Designing a Minibinder for a Bacterial DUF6908 Protein

The surface this minibinder covers is rich in aromatic side chains and edged with polar ones. It spans strands, loops and helices of the target, a bacterial DUF6908 domain-containing protein. Every structure and binding outcome here comes from computation, not experiment.

Target sequence: MLFLTHLTTLEPALLNRTGTAVKIVNEPYMALTVENIGLGPRGLPALSICHYGEQNGDLMRDPEMCFELEIEGDRLKEAHPYYFRNDYAGFEQNAIDEDTKIICARMIREQRAFSETWSRNLIEQGFLRAHQATKSA

Starting binder: DKDSLLMEVLSLMPSFPLTDEEKMEVIAAYRAFPSKGGSDREEGAREFLREMREYLEKIQERRQ

The binder's first helix lies against target Phe84, Phe91 and Phe114, and its second against target Tyr88 and Ala89. All changes are to the binder. Each variant is built on and compared with the baseline, the best design so far.

1. Q: What does Ser15Asn, at the end of the first helix, do? A: Predicted binding is stronger. Serine hydrogen-bonds to target Asn121, while asparagine's longer amide reaches both Asn121 and Gln125. That reach may explain the gain, although binder Pro14 also shifts, trading its bond to target Gln125 for contact with Met30 and His51. This variant becomes the baseline.

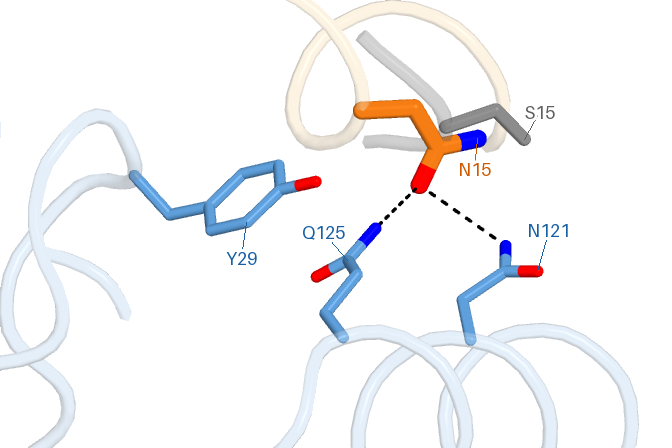
Ser15Asn near target Tyr29, Asn121 and Gln125, with the old side chain gray, the new one orange and target residues blue. Here and below, any dashes link polar atoms that lie close in one sampled model; some don't hold up in repeat predictions, and the text doesn't count them.

2. Q: How does Pro14Thr + Pro34Val fare? A: It is predicted to bind more strongly. Where proline touches target Met30 and His51, Thr14 meets Phe114 and Trp118, hydrogen-bonds to Asn121 and makes a backbone bond to Gln125, which binder Asn15 releases. Threonine's methyl and hydroxyl plausibly suit this mixed aromatic and polar patch. Position 34, in the second helix, has no lasting target contact either way, but its contribution cannot be separated. Both changes enter the baseline.

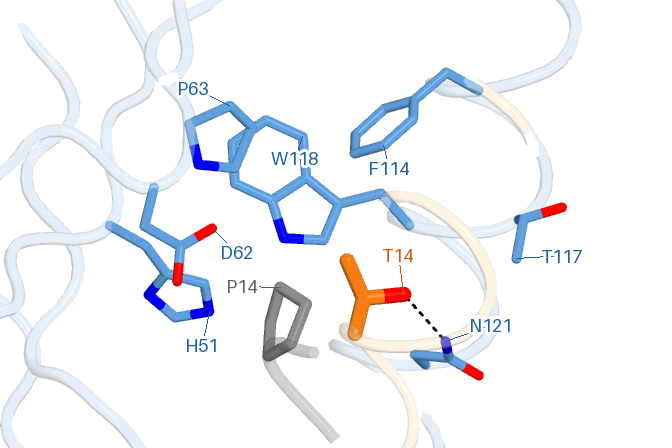
Pro14Thr beside target His51, Phe114, Trp118 and Asn121.

3. Q: What comes of Met24Arg + Glu61Arg? A: Predicted binding is about the same. In the second helix, Met24 rests against target Tyr88, whereas arginine only grazes Tyr88 and Gln55. Position 61, in the third helix, stays off the interface. The methionine contact seems dispensable, and the baseline stands.

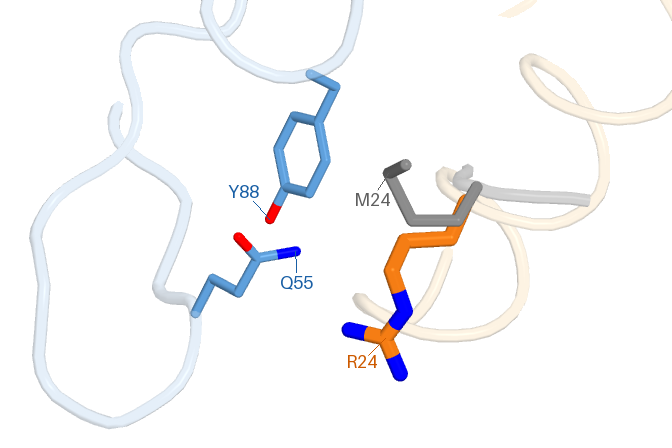
Met24Arg near target Gln55 and Tyr88.

4. Q: And Asp20Pro + Met24Arg? A: The pair weakens predicted binding. Asp20, early in the second helix, touches target Tyr88 and hydrogen-bonds to Gln55; proline merely brushes Glu54 and Tyr88. Arg24 now bonds to Gln55, but binder Ile27 loses Tyr88. Since Arg24 is tolerated in variant 3, suspicion falls on proline, whose rigid ring may alter how this helix sits. Neither change is kept.

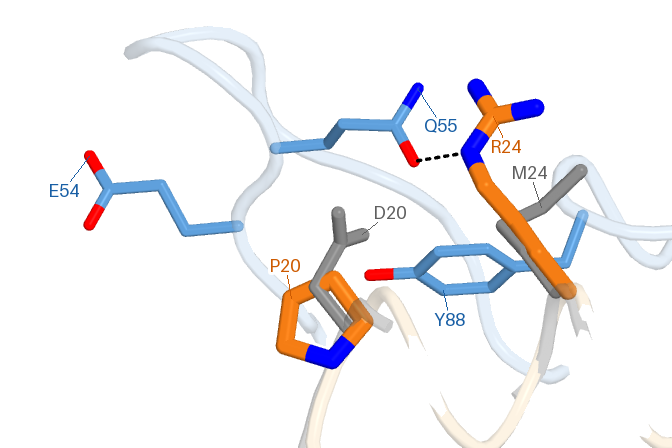
Asp20Pro + Met24Arg near target Glu54, Gln55 and Tyr88.

5. Q: What about Ser11Ala in the first helix? A: Predicted binding holds level. Alanine retains serine's contact with target Phe114 and adds Thr117. A small nonpolar group fits here, but brings no clear benefit alone, so the baseline keeps serine.

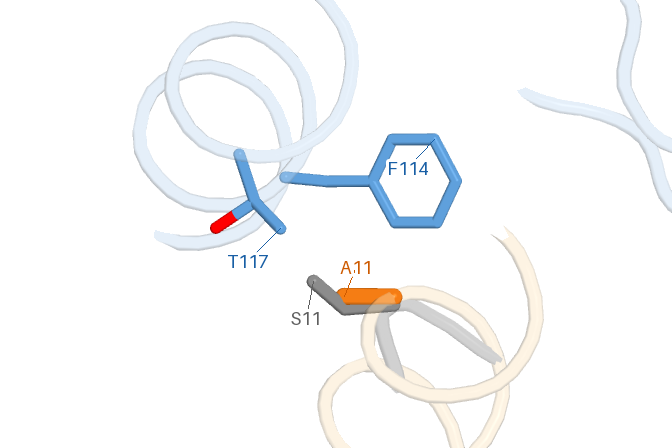
Ser11Ala beside target Phe114 and Thr117.

6. Q: Where does Leu10Val + Arg31Val lead? A: To much weaker predicted binding. In the first helix, Leu10 nestles among target Phe84, Asn86 and Ala89. Valine keeps the first two but exchanges Ala89 for Phe114. In the second helix, Val31 cannot make arginine's hydrogen bond to the target Ala89 backbone. Valine is shorter than leucine and less suited to a helix, which may matter, but either change could be responsible. Both are dropped.

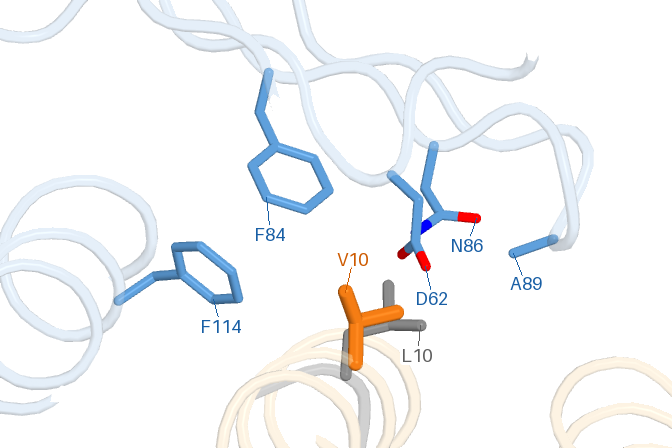
Leu10Val among target Phe84, Asn86, Ala89 and Phe114.

7. Q: Does Glu22Asp make a difference? A: Predicted binding is essentially unchanged. This second-helix position has no lasting target contact with either residue, and the shorter side chain keeps the same charge. The baseline stays.

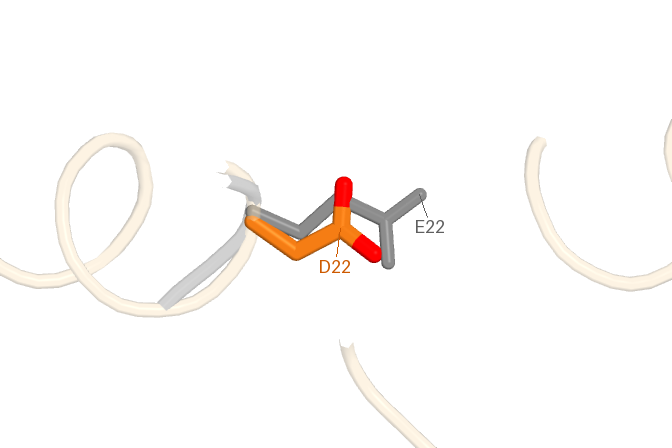
Glu22Asp, with no target residue close enough to be drawn.

8. Q: How does Ile27Leu compare? A: The two are predicted to bind about equally. Both side chains lie against target Tyr88 and Ala89 from the second helix, so either hydrophobic shape seems to serve. Binder Arg31 loses its bond to target Ala89 without evident cost, which points toward Val10 as the larger problem in variant 6. Isoleucine remains.

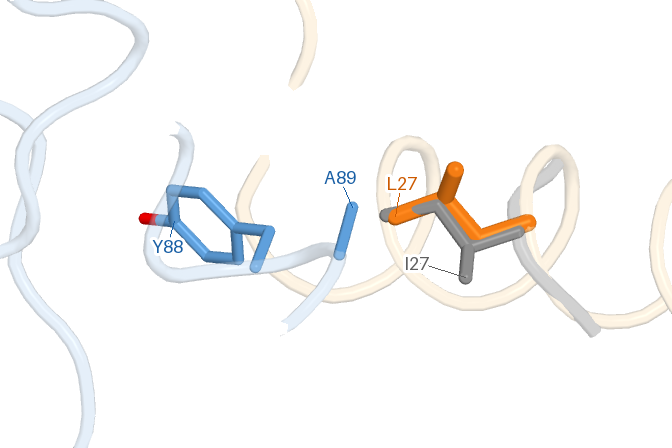
Ile27Leu against target Tyr88 and Ala89.

9. Q: What follows from Lys23Phe in the second helix? A: Predicted binding becomes far weaker. Lysine lays its chain along target Tyr88 and forms a salt bridge with Asp62. Phenylalanine keeps only Tyr88, leaving the acid without its charged partner, a likely source of the loss. The first helix's contacts also rearrange, with binder Thr14 losing target Trp118 and Gln125. Lysine is retained.

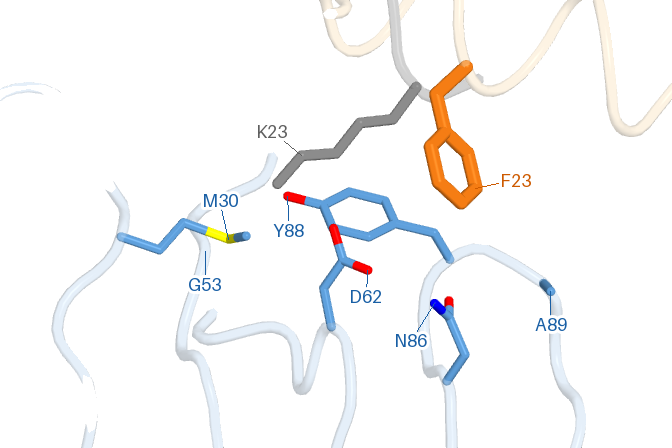
Lys23Phe near target Asp62, Asn86 and Tyr88.

10. Q: What is the effect of Asp3Gln + Ser4Val + Thr14Ser, all in the first helix? A: Predicted binding is weaker. Gln3 preserves the contact with target Phe91, but Val4 lacks serine's hydrogen bond to Glu110. Ser14 still bonds to target Asn121 while losing Phe114, Trp118 and Gln125. Threonine's missing methyl is a plausible cause, though it is not isolated. The baseline is unchanged.

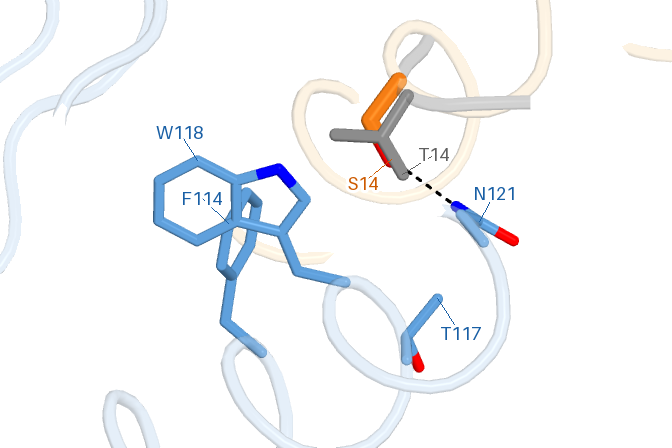
Thr14Ser near target Phe114, Trp118 and Asn121.

11. Q: How about Ser11Ala + Asp20Gly + Met24Phe? A: Predicted binding stays roughly where it is. Ala11 again adds target Thr117. Gly20 gives up the hydrogen bond to target Gln55, while Phe24 contacts both Gln55 and Tyr88. The larger ring may compensate, or Asp20's bond may matter little; either way, losing that bond is unlikely to explain variant 4 by itself. Nothing is carried forward.

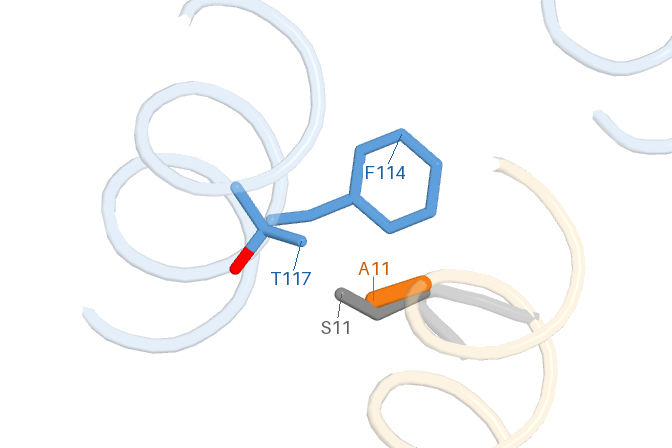
Ser11Ala with target Phe114 and Thr117.

12. Q: What happens with Leu10Pro? A: Binding is predicted to be far weaker. Leucine sits among target Phe84, Asn86 and Ala89, but the proline variant cannot be placed reliably on the target, so its contacts are uncertain. Proline lacks a backbone NH and probably distorts the first helix while removing leucine's bulk. Leucine stays.

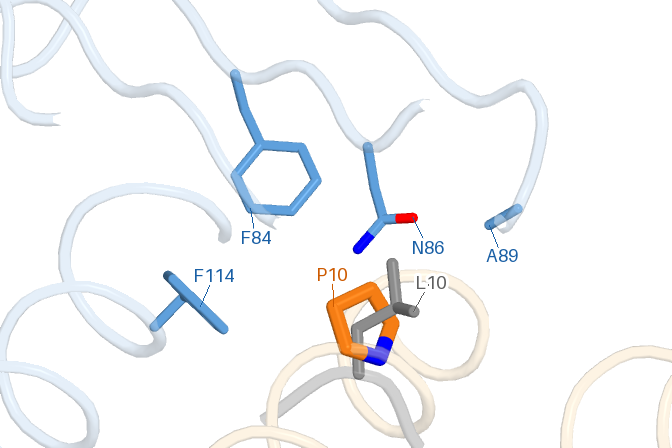
Leu10Pro near target Phe84, Asn86, Ala89 and Phe114.

13. Q: What does Ser4Val + Pro17Asp + Lys23Tyr give? A: Much weaker predicted binding. Val4 again forfeits the bond to target Glu110, and Asp17, in the loop after the first helix, loses proline's contacts with target Pro28 and Tyr29. Tyr23 touches target Tyr88 and hydrogen-bonds to Asp62 and Asn86, but carries no positive charge. Together with variant 9, this suggests that a neutral ring cannot replace lysine, although the other changes may share the blame. All are discarded.

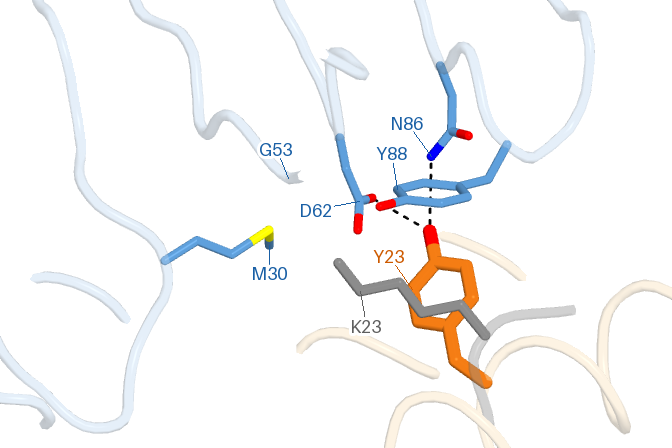
Lys23Tyr near target Asp62, Asn86 and Tyr88.

14. Q: Does Asp3Asn shift anything? A: Predicted binding is much the same. At the start of the first helix, aspartate touches target Phe91, while neutral asparagine only skims Glu110. Neither the charge nor that contact appears essential, and the baseline holds.

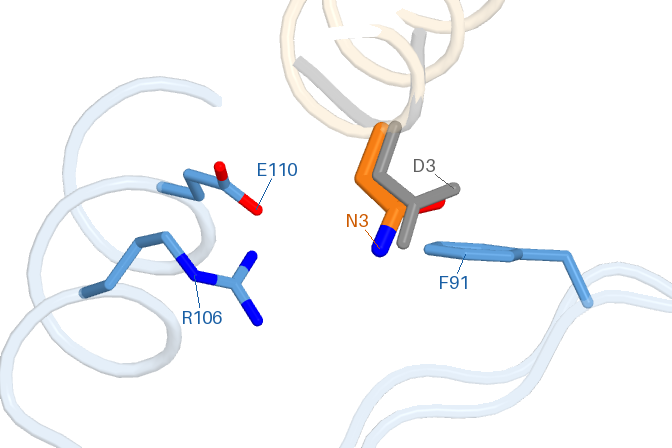
Asp3Asn near target Phe91, Arg106 and Glu110.

15. Q: How does Leu10Thr + Pro17Asp + Arg31Glu turn out? A: The prediction is weaker binding. Thr10 hydrogen-bonds to target Asn86 and touches Pro63, Phe84 and Phe114, but loses Ala89. Asp17 keeps target Pro28 without Tyr29, and Glu31 makes no lasting contact. Binder Met7 also loses target Phe91, and Thr14 loses Phe114 and Trp118. The new polar bond may be poor compensation for hydrophobic packing, though no single change is isolated. None is adopted.

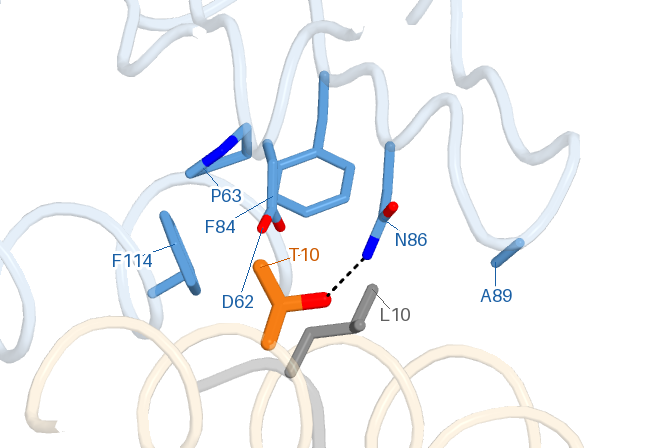
Leu10Thr among target Pro63, Phe84, Asn86 and Phe114.

16. Q: What results from Asn15Gly + Lys36Ala? A: Predicted binding hardly moves. Gly15 exchanges asparagine's bond to target Asn121 for a backbone-to-backbone bond with Met30. Binder Thr14 loses its bonds to target Asn121 and Gln125, while binder Phe16 gains Tyr29 and Asp3 forms a salt bridge with Arg106. These gains and losses may cancel. Position 36, in the second helix, remains off the interface. The baseline stands.

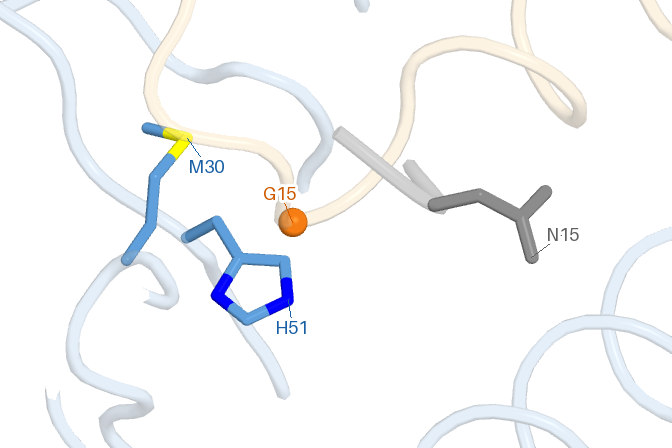
Asn15Gly near target Met30 and His51, with the old binder laid onto the new pose.

17. Q: What do Ser11Ala + Asn15Gly + Glu22Asp do together? A: They strengthen predicted binding. Ala11 touches target Thr117 as well as Phe114. Gly15 loses the bond to target Asn121 and only grazes it and Gln125, and Asp22 has no lasting contact. Each change has appeared in a variant with no net effect, and the contacts do not explain the joint gain. All three enter the baseline.

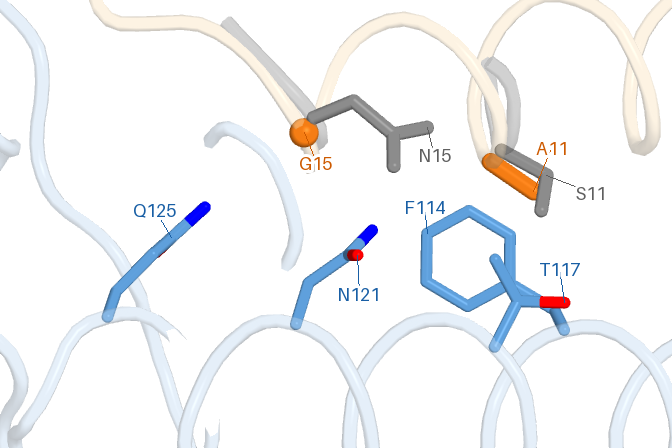
Ser11Ala + Asn15Gly near target Phe114, Thr117, Asn121 and Gln125.

Variant 17 is the best design overall, with a confidently modelled interface and far stronger predicted binding than the start. Relative to the starting binder, it carries Ser11Ala + Pro14Thr + Ser15Gly + Glu22Asp + Pro34Val.

Final binder: DKDSLLMEVLALMTGFPLTDEDKMEVIAAYRAFVSKGGSDREEGAREFLREMREYLEKIQERRQ

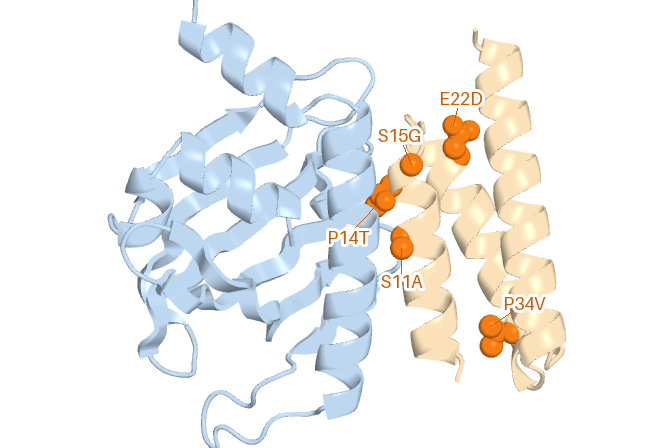
The final complex, with the target pale blue, the binder pale orange and side chains that differ from the start as orange spheres.

What does this target want from a binder? The predictions favor an intact helix laying hydrophobic side chains across its phenylalanines: binder Leu6, Met7 and especially Leu10, with a small residue at 11. At 14 they favor threonine, which meets target Phe114 and Trp118 while bonding to Asn121 and Gln125. Position 15 does better with asparagine than serine, and glycine serves well alongside Ala11 and Asp22.

Beyond that helix, they favor keeping Pro17 against target Pro28 and Tyr29, a positively charged Lys23 between target Asp62 and Tyr88, and isoleucine or leucine at 27 against target Tyr88 and Ala89. Binder positions 3, 22 and 24 look tolerant.

The predictions argue most clearly against proline at 10 and phenylalanine at 23. On the less direct evidence of combined changes, they also discourage valine or threonine at 10, serine at 14, proline at 20, tyrosine at 23, valine at 4 and aspartate at 17.